A protein surface that mixes exposed hydrophobic side chains with acidic ones poses a chemical problem: a binder must cover the greasy parts without stripping water from charges that have no other partner. This largely helical site on a Sel1 domain protein repeat-containing protein is such a surface, and the binder is an antibody Fv.

Target sequence: MGKYFLREREIAEPDAANAWFAYAEGHGMDIPKAISIWEDAATQEGADSRRAVGQAGIRIDLADTGHPGLRPESRDG

Starting design: VH: EVQLVQSGAEVKKPGSSVKVSCKASGTTFFFLYISWVRQAPGQGLEWMGEIDAGDGDTYYAQKFQGRVTITADESTSTAYMELSSLRSEDTAVYYCAKSFRYLPDLFDYWGQGTLVTVSS VL: NFMLTQPHSVSESPGKTVTISCTRSSGSIGSNFVQWYQQRPGSAPTTVIWRNDKRFSGVPDRFSGSIDSSSNSASLTISGLKTEDEADYYCQSFDSSLHVHVFGGGTKLTVL

Predicted starting complex, target first:
């Protein structure tokens, strides 16, 4: 399971997501773009997007493969 | 680019069932709620129900309880809506629409619609 | 749960301002965010306003949204009307406690 941190304090994923969207809205970011960044940050290839959410003080640790923060390993459904 | 692509138009007889598909692309299916909204000719939008694509939980409008079944297949990024015991008043365009899990109140993208015609 | 009521139709001339109302039948309009969707003939709906007053991506500044607790309603206001604004408009709210989406009956805007 992936881990989420706000200013280096571990928090639940939904709380990290809410912090990101509050930050994105406060900086005038287009909401579809903010959604895309959050989704991409959850992928192994999403290092740039993880850096972008880092501007809001959020660090994402992709400890496992598959869907970060969802399951340790990929399963359908 | 986010897209929701629905299956093609259907012509059905009263008493039968219809199953419409909605394939999502350009987005992470696990983070989606997929809603189904219908529109009878000349009428307004009517919410039927939705599925949390992440956990499979479903929610249905009371009017459709017992007749509608919404499912999702993460491996194909596709949601399905099945409406049973069809009647002529079920003739409508059926839309899928998505919301992001953490913005559940907003339908940000819609499918193109699927016309279902119920006639004898 | 609650219903959302809209006028069946409104019309106005190009360049003018129109307001479309969305009145909530029970509970406070402020209890649940209001979204607005535009539907042109033959097309799927698209988002205009979300969470009462926020313009969605690509929506012109002449579209605005508001809520009014005294009339228990939301409003979509379109200034500087253009012929391309001719469409059906729907308000919508999400009741998270019951997990139900509610649409208004829709308003046909004619630009004469």
């Amino acid at each position: 399971m992936g881990k989420y941190f706000l200013r280096e304090r571990e928090i639940a994923e939904p709380d990290a997501a809410n912090a990101w969207f509050a930050y994105a809205e406060g900086h005038g970011m287009d909401i579809p773009k903010a959604i895309s960044i959050w989704e991409d940050a959850a992928t192994q290839e999403g290092a740039d997007s993880r850096r972008a959410v880092g501007q809001a003080g959020i660090r994402i640790d992709l400890a496992d493969t598959g869907h970060p923060g969802l399951r340790p390993e990929s399963r359908d459904g | 680019e986010v897209q929701l692509v629905q299956s093609g138009a259907e012509v059905k007889k009263p008493g039968s069932s219809v199953k419409v598909s909605c394939k999502a692309s350009g987005t992470t299916f696990f983070f989606l709620y997929i809603s189904w909204v219908r529109q009878a000719p000349g009428q307004g939008l009517e919410w039927m129900g939705e599925i949390d694509a992440g956990d499979g939980d479903t929610y249905y409008a009371q009017k459709f309880q017992g007749r509608v079944t919404i499912t999702a297949d993460e491996s194909t990024s596709t949601a399905y809506m099945e409406l049973s015991s069809l009647r002529s008043e079920d003739t409508a365009v059926y839309y899928c629409a998505k919301s992001f899990r953490y913005l559940p109140d907003l339908f940000d993208y819609w499918g193109q619609g699927t016309l279902v015609t119920v006639s004898s | 749960n609650f219903m959302l009521t809209q006028p069946h139709s409104v019309s106005e001339s190009p360049g003018k301002t129109v307001t479309i109302s969305c009145t909530r039948s029970s509970g406070s309009i402020g209890s649940n965010f209001v979204q607005w969707y535009q539907q042109r003939p033959g097309s799927a709906p698209t988002t205009v306003i979300w969470r009462n007053d926020k313009r969605f991506s690509g929506v012109p500044d002449r579209f605005s949204g508001s809520i009014d607790s005294s009339s228990n309603s939301a409003s979509l206001t379109i200034s500087g009307l253009k012929t391309e604004d001719e469409a059906d408009y729907y308000c919508q709210s999400f009741d998270s406690s019951l997990h139900v989406h509610v649409f208004g009956g829709g308003t046909k805007l004619t630009v004469l």

All structures and binding outcomes here come from a model, not from measurement. Binder residues are marked HC (heavy chain) or LC (light chain), unmarked residues are the target's, and numbering runs sequentially along each chain. Each variant is made from and compared with the baseline, the best design so far.

Q: What happens with HC Phe100His and HC Tyr102Gly together?

A: The variant comes out ahead in the prediction and becomes the baseline. HC His100 keeps the phenylalanine's contacts with Phe21 and Ile35 but leaves Trp38 and Glu39. HC Gly102 gives up a hydrogen bond to Glu13 and only grazes the helix. The binder shifts, bringing HC Arg101 into a salt bridge with Glu13, HC Phe31 against that same glutamate, and LC Trp50 against Glu25. Less bulk may let the loop settle better, though neither edit can be credited alone.

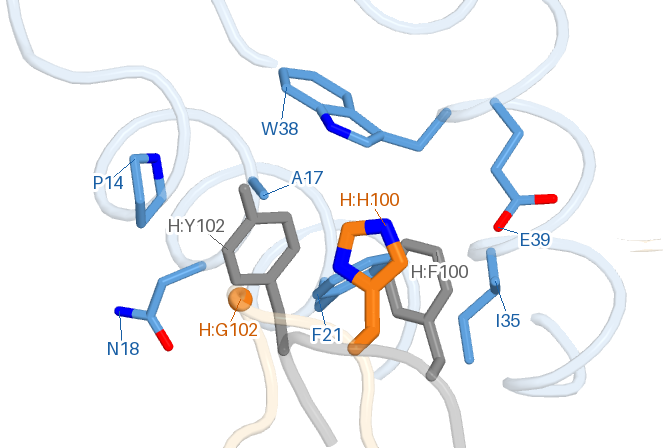
HC Phe100His and HC Tyr102Gly near Pro14, Phe21 and Ile35, with old side chains gray, new ones orange and target residues blue. These views use one predicted model apiece and draw its polar contacts as dashes; the text goes by what most predictions agree on, which may be fewer bonds.

Q: How does LC Phe56Tyr fare?

A: It is favored by the calculation and carried forward. Either ring lies against Ile31 and Pro32, so the contacts do not explain the gain. A hydroxyl may simply suit a partly exposed position.

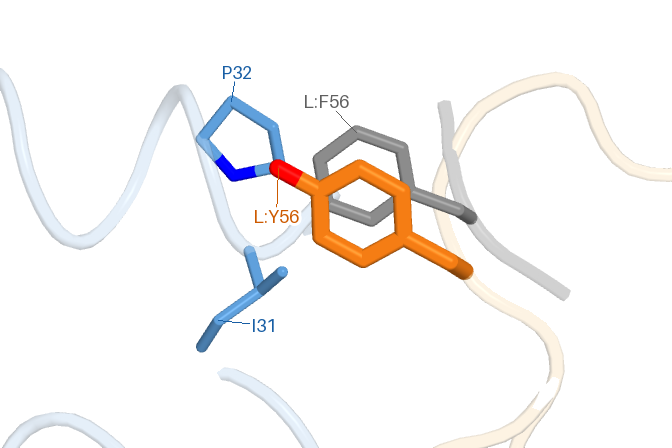
LC Phe56Tyr beside Ile31 and Pro32.

Q: What about HC Thr27Tyr with LC Trp50Tyr?

A: This variant is far less likely to bind, by the model. In the baseline, HC Thr27 hydrogen-bonds to Glu39, and LC Trp50 covers Glu25 and Ile31. The variant cannot be placed reliably, so the cause stays open.

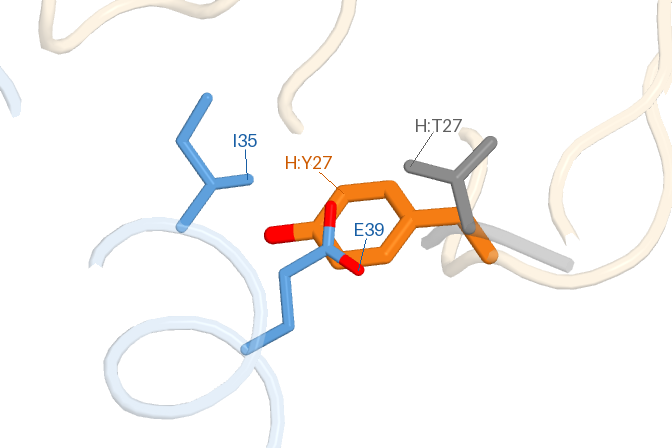
HC Thr27Tyr near Ile35 and Glu39, with the variant laid onto the baseline pose.

Q: Suppose two valines go in, as HC Leu103Val and LC Tyr56Val?

A: The calculation strongly disfavors the pair. HC Leu103 normally touches Phe21, Ile31 and Ile35, while LC Tyr56 meets Ile31 and Pro32. Shorter side chains might leave this hydrophobic patch poorly covered, but no dependable structure emerges to show it.

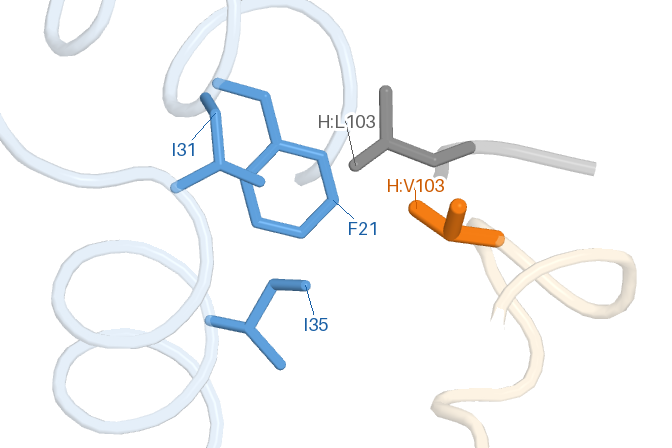
HC Leu103Val with Phe21, Ile31 and Ile35.

Q: What does HC Phe31Val do on its own?

A: It is expected to hurt a great deal. The ring spans Glu13, Glu39 and Ala42, whereas valine reaches only Glu39. The binder moves, and HC Thr28 loses its backbone hydrogen bond to Glu39. That glutamate gains a salt bridge from HC Lys98 but also a like-charged neighbor, HC Asp108. The broad ring probably helps hold the binder in position.

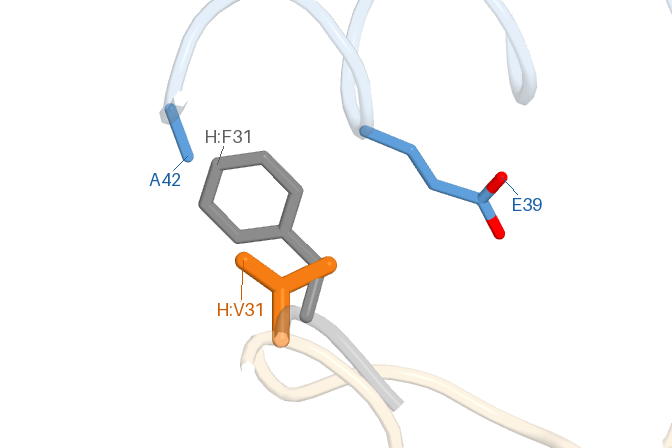
HC Phe31Val near Glu39 and Ala42, with the old binder laid onto the new pose.

Q: And HC Arg101Ala?

A: It falls far behind in the prediction. Both residues touch Pro14, so direct contacts offer no explanation. Arginine's positive charge may matter near Glu13, its salt-bridge partner in the first variant.

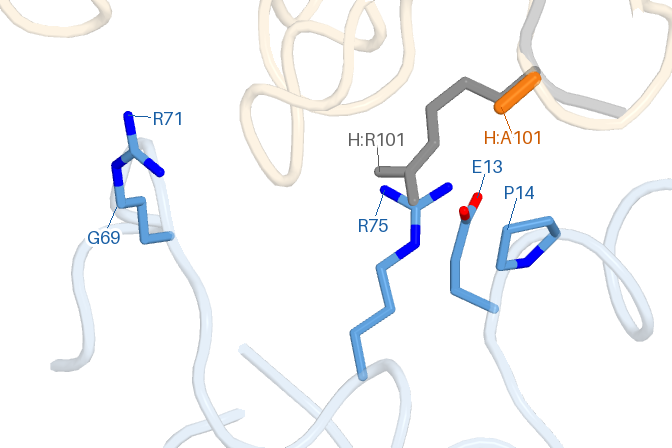
HC Arg101Ala beside Glu13 and Pro14.

Q: What results from HC Phe30Arg and HC Leu103Val together?

A: By the model, binding becomes much less likely. HC Arg30 trades contact with Met1 for a salt bridge to Glu13, while HC Val103 loses Phe21 and only brushes Ile31 and Ile35. In the shifted pose, LC Trp50 and LC Lys54 no longer rest on Glu25. The new charge pair apparently cannot offset the lost packing.

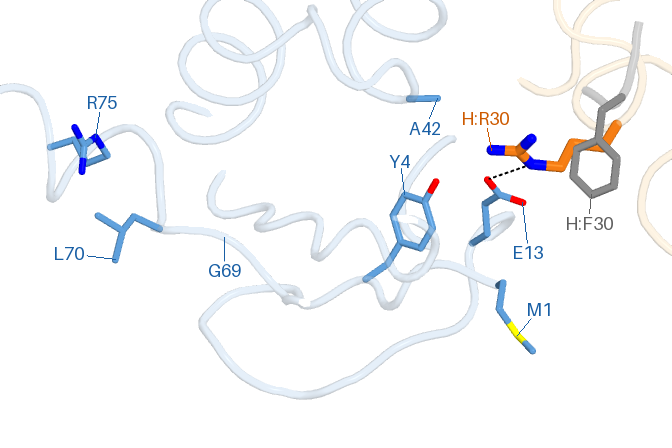
HC Phe30Arg with Met1, Glu13 and Ala42.

Q: What comes of HC Asp55Glu plus LC Ser57Tyr?

A: The prediction is about level, and the baseline stays. HC Glu55 just reaches Met1, from which aspartate mostly stays clear. LC Tyr57 keeps Pro32 and replaces serine's hydrogen bond to Asp30 with packing, possibly an even trade.

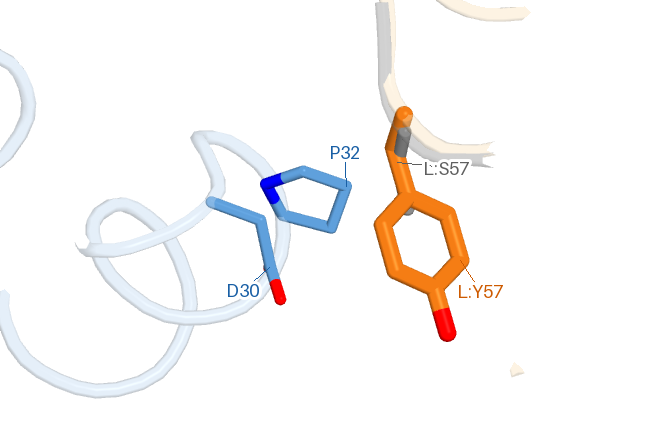
LC Ser57Tyr beside Asp30 and Pro32.

Q: What is the effect of LC Lys54Asn?

A: The calculation disfavors it. Asparagine still touches Glu25 but, being neutral, cannot form lysine's salt bridge. This suggests that charge adds something here beyond contact.

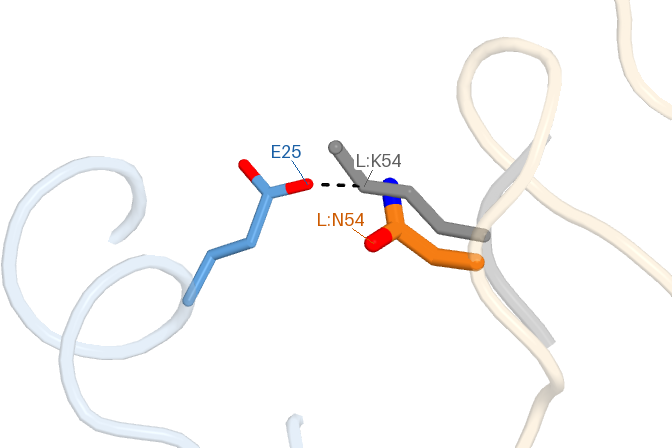
LC Lys54Asn next to Glu25.

Q: What if two glycines gain side chains, through HC Gly54Asn and HC Gly102Ala?

A: The variant lands far behind in the prediction, with no trustworthy pose. HC Gly54 does not consistently meet the target, whereas HC Gly102 skims Pro14, Ala17, Asn18 and Phe21. A methyl might crowd that helix, or either loop might depend on glycine's flexibility.

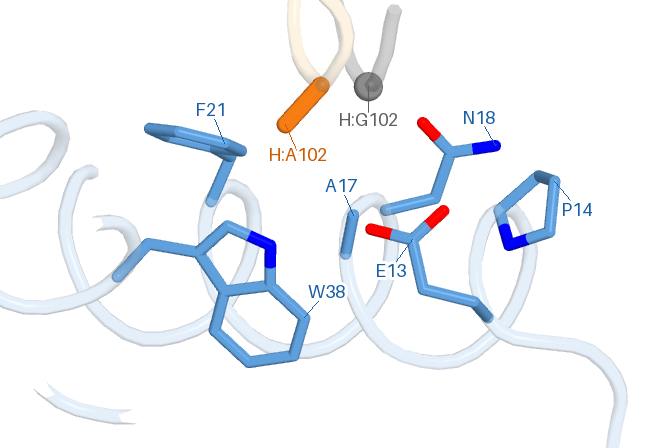
HC Gly102Ala facing Pro14, Ala17, Asn18 and Phe21.

Q: Where does HC Asp108Thr leave the design?

A: It comes out behind in the prediction. Both side chains merely brush Ile35, so the contacts do not account for the loss. Aspartate may help shape the HC CDR3 loop from its base.

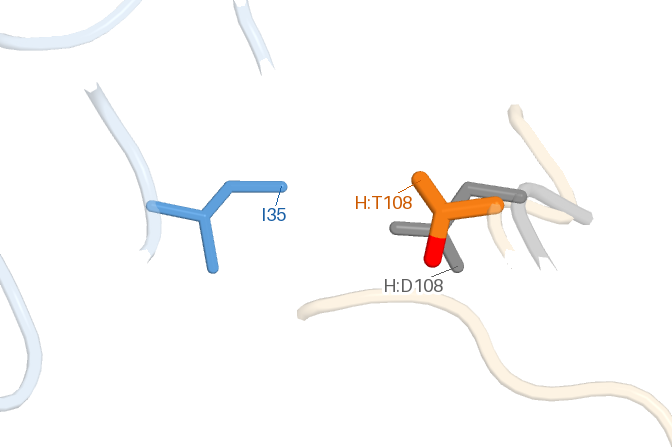
HC Asp108Thr near Ile35.

Q: What follows from HC Phe30Arg with HC Phe31Leu?

A: The pair is heavily disfavored by the calculation. HC Arg30 only grazes Met1 and Ala42. HC Leu31 keeps Glu39 and picks up Met1 but loses Glu13 and Ala42, while HC Thr28 stops packing against Glu39. Leucine, though hydrophobic, may be a poor substitute for a flat ring.

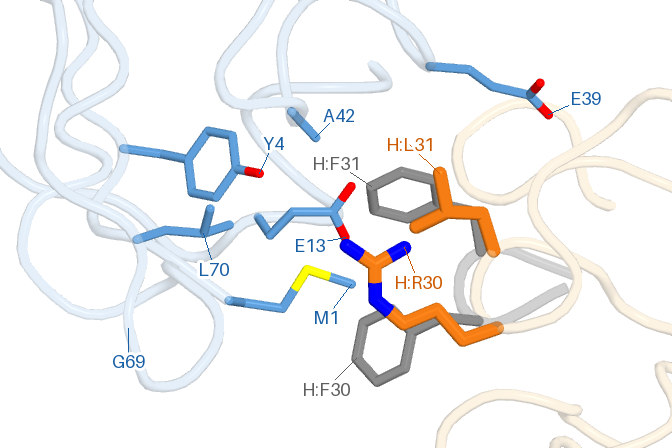
HC Phe30Arg and HC Phe31Leu with Met1, Glu13, Glu39 and Ala42.

Q: How does HC Thr27Tyr fare alongside HC Phe30Arg?

A: The combination is expected to hurt badly. It replaces residues that hydrogen-bond to Glu39 and touch Met1, respectively, and the new arrangement is uncertain. Both variants carrying HC Tyr27 lack a reliable pose, which casts suspicion on that bulky ring without isolating it.

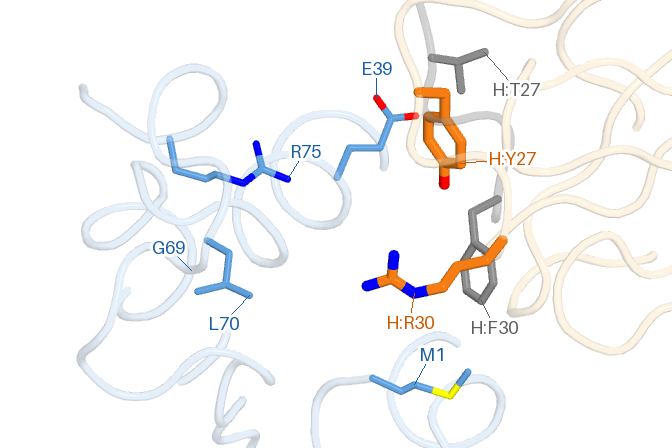
HC Thr27Tyr and HC Phe30Arg near Met1 and Glu39.

Q: And HC His100Val with HC Gly102Met?

A: The model makes this variant far less likely to bind and cannot place it with confidence. In the baseline, HC His100 rests on Phe21 and HC Gly102 skims the same helix. Methionine may be too large there, consistent with the variants carrying alanine or tyrosine, though the loss of histidine could also contribute.

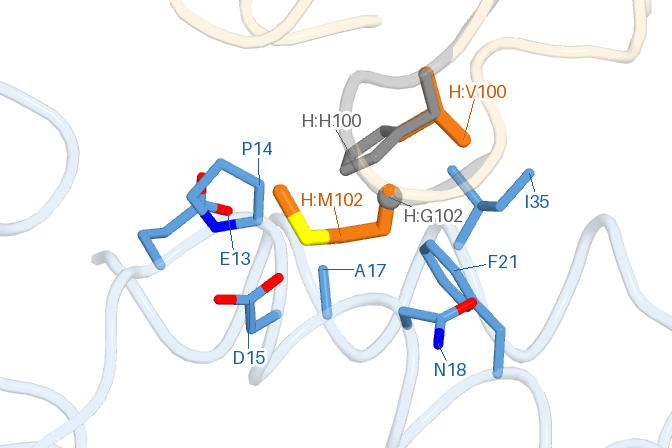
HC His100Val and HC Gly102Met near Ala17, Asn18, Phe21 and Ile35, with the variant laid onto the baseline pose.

Q: What happens when HC Phe30Arg joins LC Trp50Tyr?

A: The pair is expected to help, and both edits enter the baseline. LC Tyr50 keeps tryptophan's contacts with Glu25 and Ile31 and adds a hydrogen bond to Glu25. HC Arg30 leaves Met1 and just reaches Ala42, while HC His100 regains Ile35. The new hydrogen bond is a plausible cause, but neither edit is tested alone. Both also appear in disfavored variants, so a poor pair need not condemn each of its members.

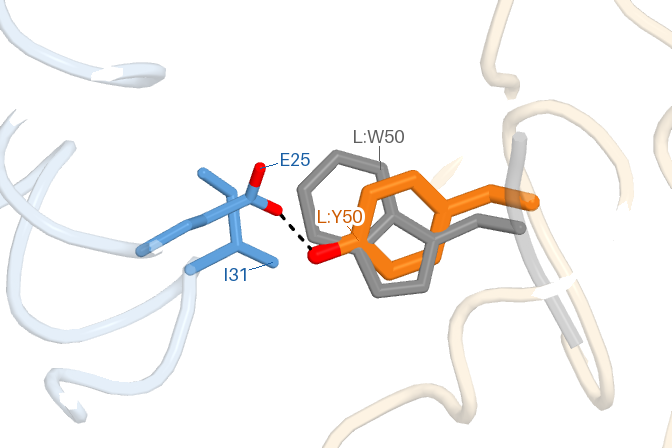
LC Trp50Tyr beside Glu25 and Ile31.

Q: What about HC Phe31Leu plus HC Leu106Thr?

A: The variant trails far behind in the prediction. HC Phe31 spans Glu13, Trp38, Glu39 and Ala42, but leucine keeps only Glu13. Neither residue at HC 106 regularly meets the target. As the binder shifts, HC Thr27 loses its hydrogen bond to Glu39 and HC Leu103 leaves Phe21. New hydrogen bonds to Glu39 and a salt bridge from HC Arg30 to Glu13 apparently cannot compensate, again suggesting that the ring matters.

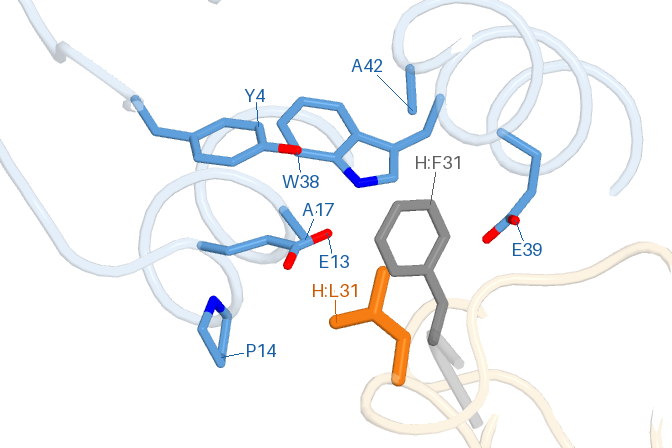
HC Phe31Leu with Glu13, Trp38, Glu39 and Ala42.

Q: How do HC Leu103Val and LC Tyr56Phe fare?

A: The calculation disfavors them by a wide margin. HC Val103 keeps Ile31 but loses Phe21, LC Phe56 comes away from Ile31 and Pro32, and LC Tyr50 loses Glu25. Every variant with HC Val103 does poorly, suggesting that leucine's reach matters, although each carries another edit.

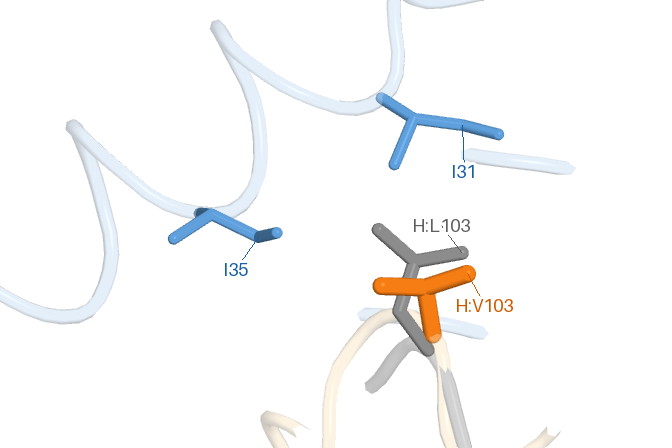
HC Leu103Val near Ile31 and Ile35, with the old binder laid onto the new pose.

The best design carries HC Phe30Arg, HC Phe100His, HC Tyr102Gly, LC Trp50Tyr and LC Phe56Tyr. It comes out far ahead of the start in the prediction, with a confidently modelled interface.

Final design: VH: EVQLVQSGAEVKKPGSSVKVSCKASGTTFRFLYISWVRQAPGQGLEWMGEIDAGDGDTYYAQKFQGRVTITADESTSTAYMELSSLRSEDTAVYYCAKSHRGLPDLFDYWGQGTLVTVSS VL: NFMLTQPHSVSESPGKTVTISCTRSSGSIGSNFVQWYQQRPGSAPTTVIYRNDKRYSGVPDRFSGSIDSSSNSASLTISGLKTEDEADYYCQSFDSSLHVHVFGGGTKLTVL

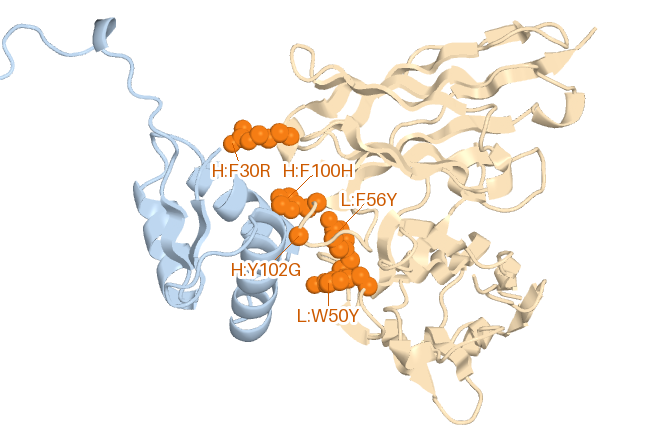
The whole final complex, with the target pale blue, the binder pale orange and side chains that differ from the start as orange spheres.

Against this target, the predictions favor broad coverage of the hydrophobic surface: HC Phe31 across Glu13, Trp38, Glu39 and Ala42, HC His100 and HC Leu103 over Phe21 and the nearby isoleucines, and LC Tyr56 against Ile31 and Pro32. They also favor polar partners for the acids, with HC Thr27 and the HC Thr28 backbone at Glu39, LC Tyr50 and a positive LC Lys54 at Glu25, and HC Arg101 on Pro14 beside Glu13. Glycine appears to suit HC 102, while LC 57 seems to accept serine or tyrosine. The calculations argue against smaller aliphatic residues at HC 31 or HC 103, added bulk at HC 27 or HC 102, and removing the charge at HC 101, HC 108 or LC 54, though the evidence at HC 27, HC 102 and HC 103 comes only from paired edits.